Side-chain edits in a helical minibinder against azurin

Target, azurin from a Bacteroidota bacterium: MDDGVRTIEIFGTDDMRFAVAEAGEGLATEGMSKGYMILTAIEAAPGEELRITLNTESMLPATAMSHNWALLALGTDTDGFARASITARENGYISPDYADQVIAHTAMLGAGQTDTITFTVPSEPGEYDYICSFPGHYAGGMVGKLIVQ

Starting binder, 69 residues: NLTEEEKEAILKEKYYKYALFAIEGFFIANDISEEKQKIGYKALKEAHEKGADYEKMEETVKELVKVLQ

The predicted pose of the binder on its target:
Amino acid sequence: MDDGVRTIEIFGTDDMRFAVAEAGEGLATEGMSKGYMILTAIEAAPGEELRITLNTESMLPATAMSHNWALLALGTDTDGFARASITARENGYISPDYADQVIAHTAMLGAGQTDTITFTVPSEPGEYDYICSFPGHYAGGMVGKLIVQ
Amino acid sequence: NLTEEEKEAILKEKYYKYALFAIEGFFIANDISEEKQKIGYKALKEAHEKGADYEKMEETVKELVKVLQ
Repeated sequence: MDDGVRTIEIFGTDDMRFAVAEAGEGLATEGMSKGYMILTAIEAAPGEELRITLNTESMLPATAMSHNWALLALGTDTDGFARASITARENGYISPDYADQVIAHTAMLGAGQTDTITFTVPSEPGEYDYICSFPGHYAGGMVGKLIVQ
Repeated sequence: NLTEEEKEAILKEKYYKYALFAIEGFFIANDISEEKQKIGYKALKEAHEKGADYEKMEETVKELVKVLQ
């Protein structure tokens, strides 16, 4: 906010959802998770600088409930990425086999931890998947869209 | 046009699914043995059969994480 870069504060919840505390321009939400609005999509312009701050809101130990935010390139096999990433604990649950297809990602965050990343929104219009790659969370629905248009 | 009973059942099924995904993530992340996994799944199934709400399911997962490590 201080430097004019669009910043979206996202919460990762024990319901395994990405959520936001307040409505905002370019944010699509549906339903509630732990008092936050469940974030389903982020609209962004090609080439826009975008800052993502992820906060993990959890009452569970980090070994049982942690979250990241990982944005994938267009056309990535998201199911395959999530499945392959289950075994990539040593790399923060980001499969090395998909490294070229991960545009940006936060660290894996346990309760009360925060990470902020800034990246350039891709120039190609389309719907890009972002997920939490902690084991089981994508399968449980922890996914959304970055809509570049 | 769901009854209140039907809405409650749908929510409890959702709570159970959340708990299953959460505990499965814990099992994988911590290399929990198959024997301990069976204990955890049984505990969650029993809680669901007794009508556990969200708070009860969350507490059940928290307890299982402590005892099954």

The site on azurin is made mostly of loops, with nonpolar residues such as Met16, Leu60, Phe134 and Pro135 alongside the charged Asp14, Asp15, Lys34 and Arg89. The binder meets it with its first helix, the loop that follows, and its third helix. All structures are predicted, and every binding outcome is computed from them rather than measured. Edits refer to binder residues, and each variant is made from and compared with the baseline, the best design up to that point.

Phe26→Leu/Val61→Asp sends computed binding sharply down. In the baseline, Phe26 of the first helix rests on target Ala64, and Val61 of the third helix on target Leu60. The variant has no reliable pose. Removing a ring or placing a carboxylate against a leucine could each be responsible.

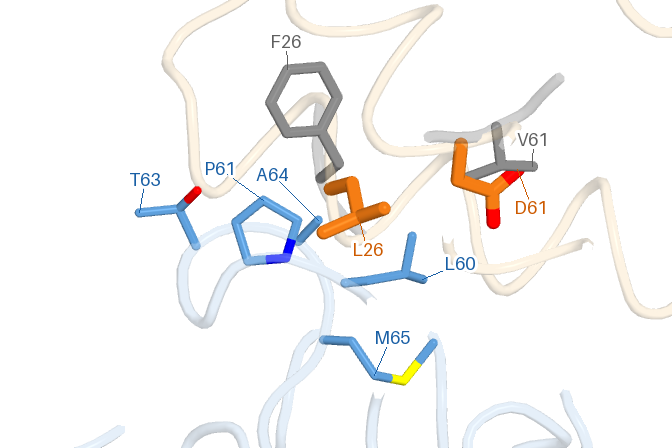
Phe26→Leu/Val61→Asp laid onto the baseline pose near target Leu60 and Ala64, with old side chains gray, new ones orange and target residues blue. Each close-up shows one of several predicted models, with close polar atoms joined by dashes; some don't hold up in repeat predictions, and the text doesn't count them.

Ala29→Met/Lys62→Arg comes out far behind in the prediction. Ala29 lies against target Phe134 while its backbone hydrogen-bonds to target Arg89, and Lys62 leans on target Leu60. Methionine may crowd that close approach, but the variant cannot be placed with confidence and the arginine may also contribute.

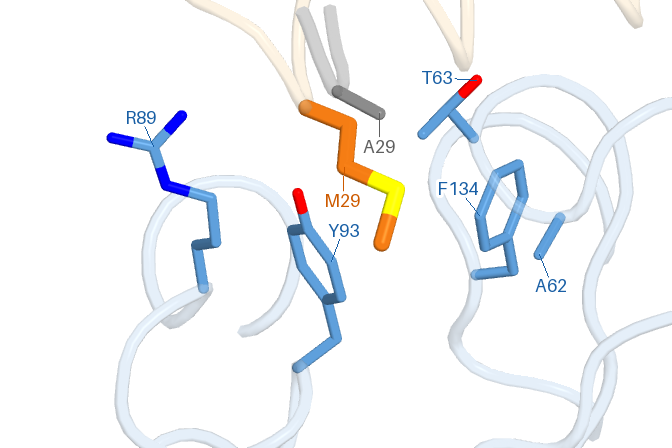
Ala29→Met near target Arg89 and Phe134.

With Phe21→Glu/Phe26→Tyr/Glu58→Gln, predicted affinity is much lower. Phe21 normally covers target Met16, Ala139 and Gly140, and Glu58 forms a salt bridge with target Lys34. The edits put charge on a nonpolar patch, add a hydroxyl near target Ala64 and remove an ion pair. No dependable pose emerges to tell these effects apart.

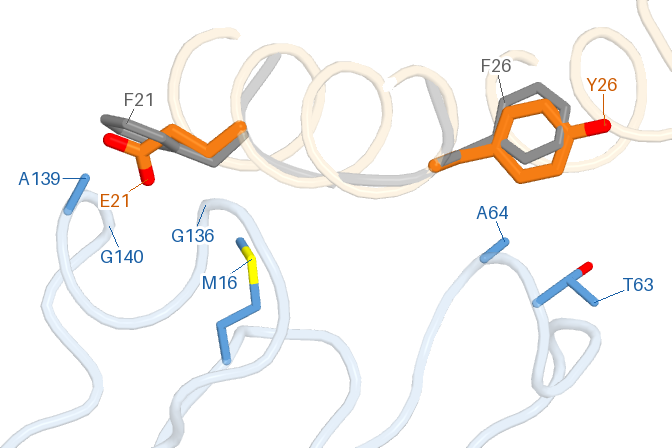
Phe21→Glu/Phe26→Tyr laid onto the baseline pose near target Met16, Ala64, Ala139 and Gly140.

Computed binding goes down with Phe21→Asn/Tyr54→Lys. Asn21 still touches target Met16 but no longer reaches Ala139 or Gly140. In the third helix, Tyr54 had packed against target Lys34 and hydrogen-bonded to it, whereas Lys54 sets a like charge beside it. Both changes plausibly cost something.

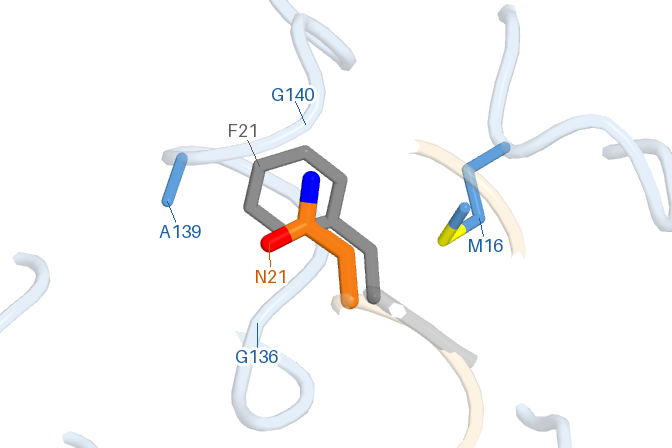
Phe21→Asn near target Met16, Ala139 and Gly140.

Tyr18→Phe/Tyr54→Leu falls far behind in the prediction. Tyr18, in the first helix, lies on target Asp15 and Met16. Both edits remove a hydroxyl near charged residues, and leucine cannot make the side-chain hydrogen bond to target Lys34. The variant's placement is uncertain, so this explanation is tentative.

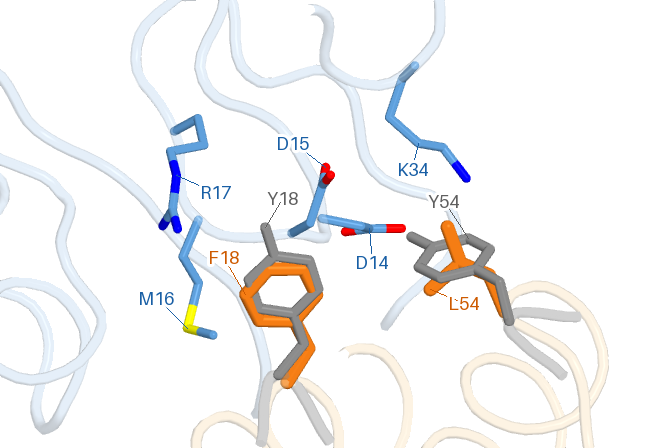
Tyr18→Phe/Tyr54→Leu near target Asp15, Met16 and Lys34.

For Phe26→Met/Ile28→Trp, predicted affinity drops steeply. Ile28, late in the first helix, sits against target Ile86 and Pro135. Tryptophan may be too bulky there, or flexible methionine may substitute poorly for the ring on target Ala64; the model offers no trustworthy pose for either.

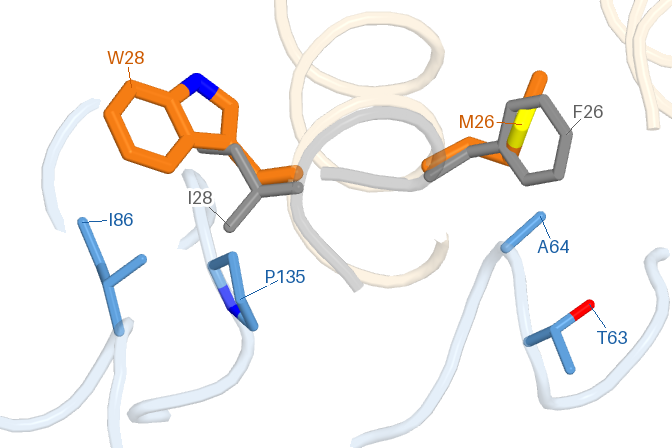
Phe26→Met/Ile28→Trp near target Ala64, Ile86 and Pro135.

Phe21→Leu alone lowers computed binding. Like asparagine, leucine keeps target Met16 and loses Ala139 and Gly140, and binder Ile28 also loses touch with target Ile86. Nonpolar character therefore seems insufficient at position 21, where the reach and flat face of a ring appear to matter.

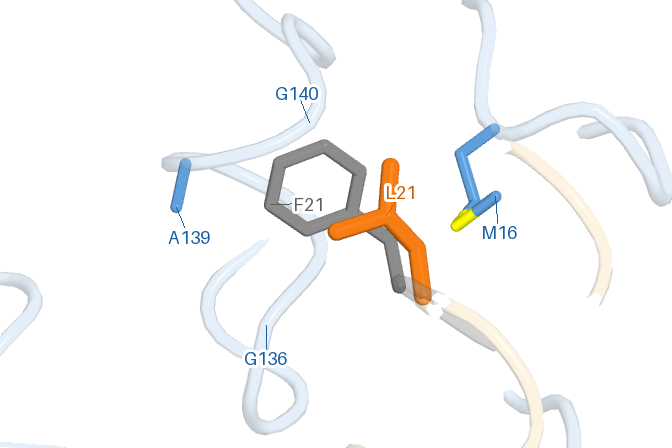
Phe21→Leu near target Met16, Ala139 and Gly140.

Phe21→Leu/Ala29→Asp comes out far behind in the prediction, with no reliable pose. Since Leu21 alone costs less, the aspartate probably adds to the damage. Target Arg89 is nearby, but its hydrogen bond is to the binder backbone, and the new carboxylate may instead be pressed against target Phe134.

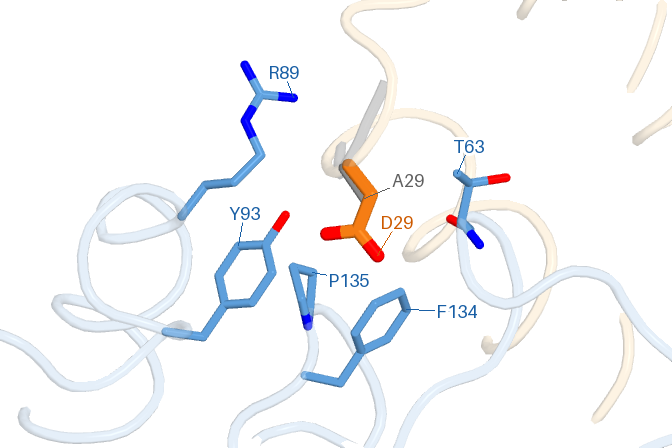
Ala29→Asp laid onto the baseline pose near target Arg89 and Phe134.

Predicted affinity is far lower for Ile28→Glu/Tyr54→Lys/Glu58→Lys. Both partners of target Lys34 become lysines, which would trade a hydrogen bond and a salt bridge for repulsion, while a charge arrives beside target Ile86 and Pro135. The pose is too uncertain to apportion the loss.

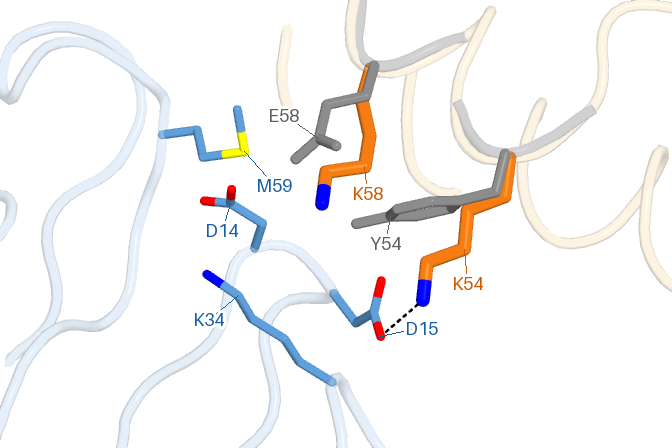
Tyr54→Lys/Glu58→Lys near target Asp14, Asp15 and Lys34.

With Tyr18→Leu/Phe21→Tyr, computed binding goes up, and the variant becomes the baseline. Tyr21 preserves the ring's coverage of target Met16, Ala139 and Gly140, while Leu18 keeps Met16 and gives up Asp15. No new contact explains the gain, and neither edit can be credited alone.

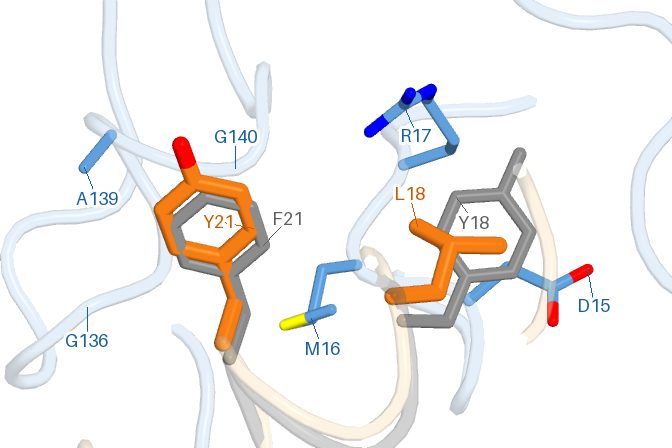
Tyr18→Leu/Phe21→Tyr near target Asp15, Met16, Ala139 and Gly140.

Phe26→Gln brings a large fall in predicted affinity and leaves the binder without a well-defined pose. A polar amide is presumably a poor partner for the methyl group of target Ala64. As a single edit, it shows that position 26 can matter despite its modest contact.

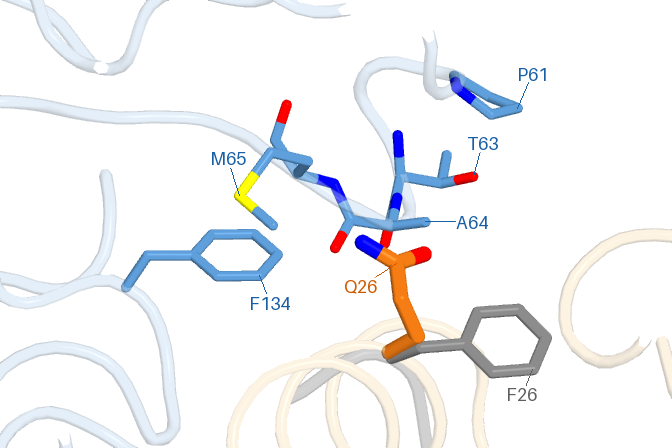
Phe26→Gln laid onto the baseline pose near target Thr63, Ala64 and Met65.

Ala22→Ile comes out far ahead in the prediction and is carried forward. In the first helix, Ala22 packs only on target Met16, whereas isoleucine also reaches target Met65. The branched side chain likely fills nonpolar space between the two methionines, enough to outweigh binder Leu18 losing its contact with Met16.

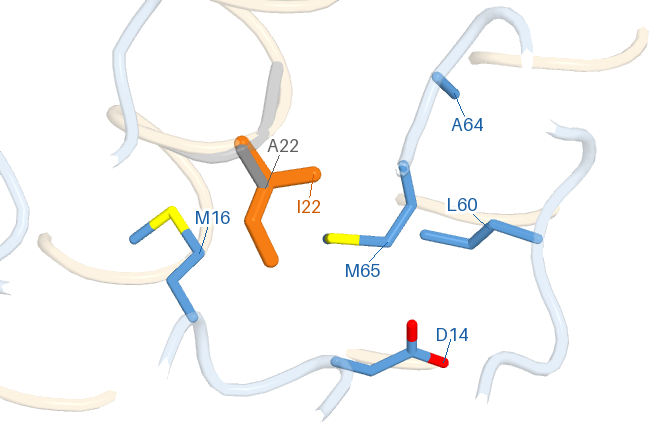
Ala22→Ile near target Met16 and Met65.

Glu35→Ala leaves computed binding essentially unchanged and is not kept. The position lies in the second helix, and neither side chain makes a lasting contact with azurin.

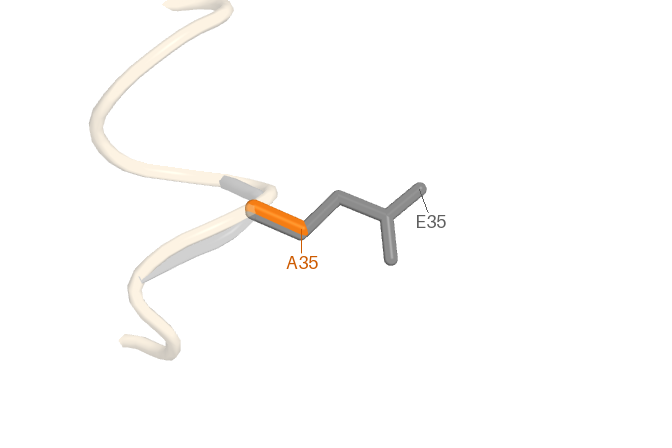
Glu35→Ala, with no target residue close enough to be drawn.

Predicted affinity is much lower with Ile10→Lys/Tyr21→His/Ile22→Ala. Position 10 stays clear of the target, and His21 still covers target Met16, Ala139 and Gly140. Ala22, however, only grazes the two target methionines, although binder Leu18 regains Met16. Undoing the isoleucine probably explains much of the loss, but the other edits may share in it.

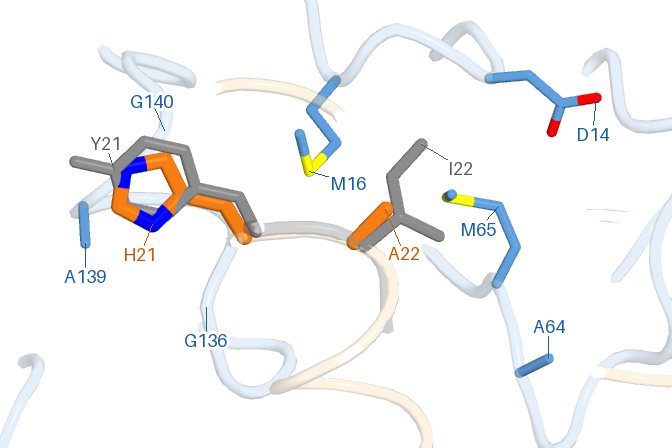
Tyr21→His/Ile22→Ala near target Met16, Met65, Ala139 and Gly140.

Tyr21→Arg/Asp31→Trp drives computed binding far down. Arg21 holds only target Met16. In the loop, Asp31 had formed a salt bridge with target Arg89, whereas Trp31 settles on target Phe134 and Pro135. The binder shifts, and Ile22 loses target Met16, Ile28 loses target Pro135 and Ala29 loses its backbone bond to Arg89. The new packing apparently cannot make up for these losses.

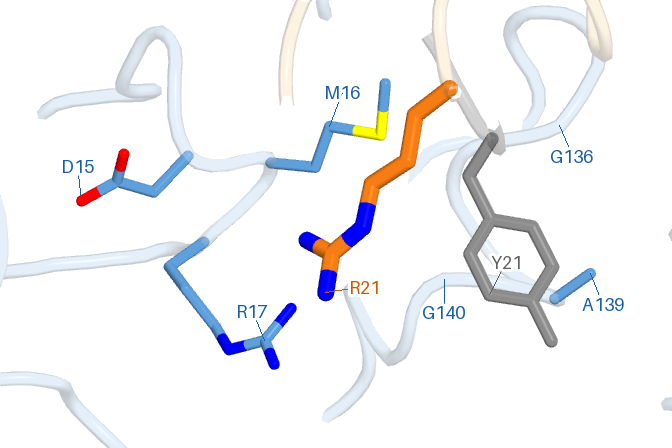
Tyr21→Arg near target Met16, Ala139 and Gly140.

Leu18→Arg/Lys56→Glu/Thr60→Val comes out ahead in the prediction, and all three edits join the baseline. In the baseline Leu18 merely rests on target Asp15. Arg18 adds a salt bridge to it and a hydrogen bond to the backbone of target Asp14, despite approaching target Lys34. Binder Tyr21 also gains a hydrogen bond to the backbone of target Ala139. Positions 56 and 60, in the third helix, make no steady target contact, so arginine is the likeliest contributor, though it is not tested alone.

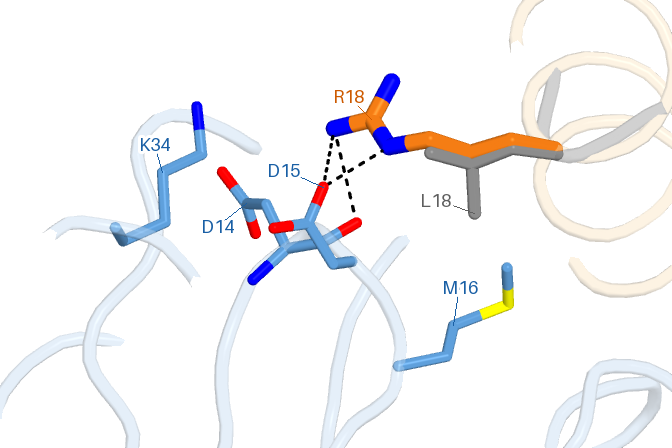
Leu18→Arg near target Asp14, Asp15 and Lys34.

With Ile28→Glu, predicted affinity stays about level, and the baseline stands. Glutamate still packs on target Ile86 and Pro135, perhaps through its methylene groups, and binder Gln69 gains a hydrogen bond to target Thr63. This tolerance suggests that the two lysines caused the earlier loss involving Glu28, although the baseline has since changed.

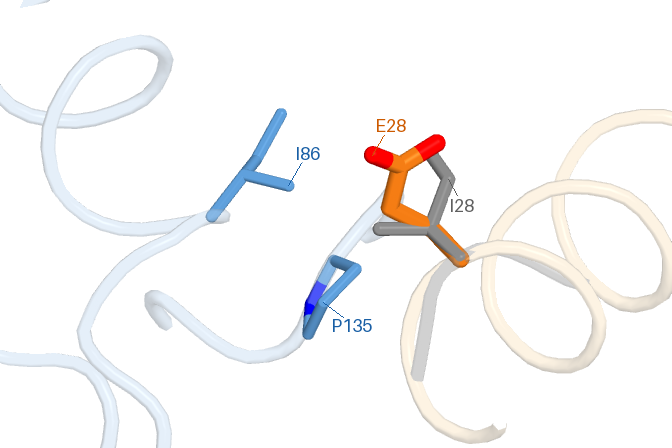
Ile28→Glu near target Ile86 and Pro135.

Computed binding goes down with Phe26→Gly, which is not adopted. The packing on target Ala64 disappears, leaving only a faint touch on target Thr63, and glycine may also loosen the helix. The loss is milder than with glutamine, possibly because the baseline is now stronger or because a gap is less disruptive than a misplaced amide.

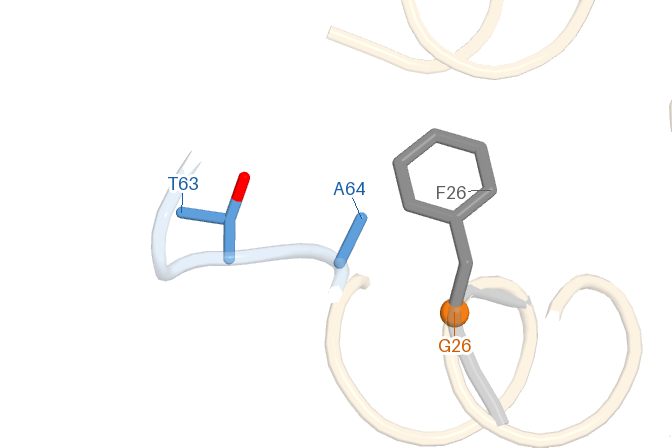
Phe26→Gly near target Thr63 and Ala64.

The best design carries Tyr18→Arg/Phe21→Tyr/Ala22→Ile/Lys56→Glu/Thr60→Val relative to the start. Its predicted affinity is far higher, and its interface is modelled with confidence.

Final binder: NLTEEEKEAILKEKYYKRALYIIEGFFIANDISEEKQKIGYKALKEAHEKGADYEEMEEVVKELVKVLQ

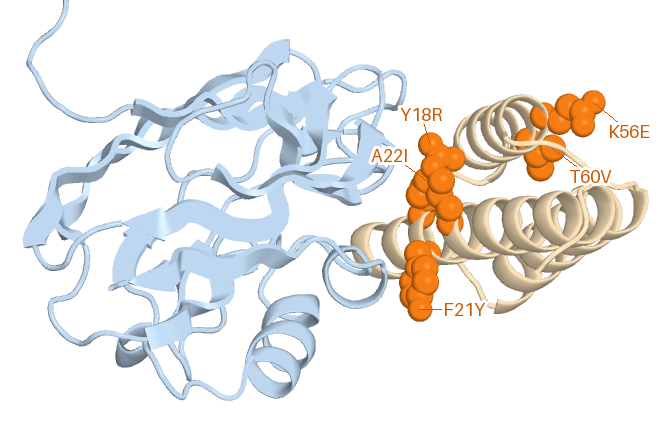
The final complex, with azurin pale blue, the binder pale orange and side chains that differ from the start as orange spheres.

Against this target, the predictions favor a nonpolar core on the binder's first helix: an aromatic ring at 21 spanning target Met16, Ala139 and Gly140, isoleucine at 22 bridging target Met16 and Met65, and phenylalanine at 26 on target Ala64. Position 28 accepts isoleucine or glutamate, while 29 appears to need a small side chain beside target Phe134.

Around that core, the predictions favor complementary polar groups, although the evidence comes from combined edits. Binder Arg18 pairs with target Asp15, Asp31 with target Arg89, and Tyr54 and Glu58 with target Lys34, with Tyr54 also bonding to Asp15 in the final model. Binder Asn30 bonds to the backbone of target Thr63, and Lys62 and Val65 cover target Leu60, Pro61 and Ala64, though these residues are never edited singly. The changes to avoid, on the computed evidence, are losing the ring at 21 or 26, shrinking 22, adding bulk or charge at 29, and setting lysines against target Lys34.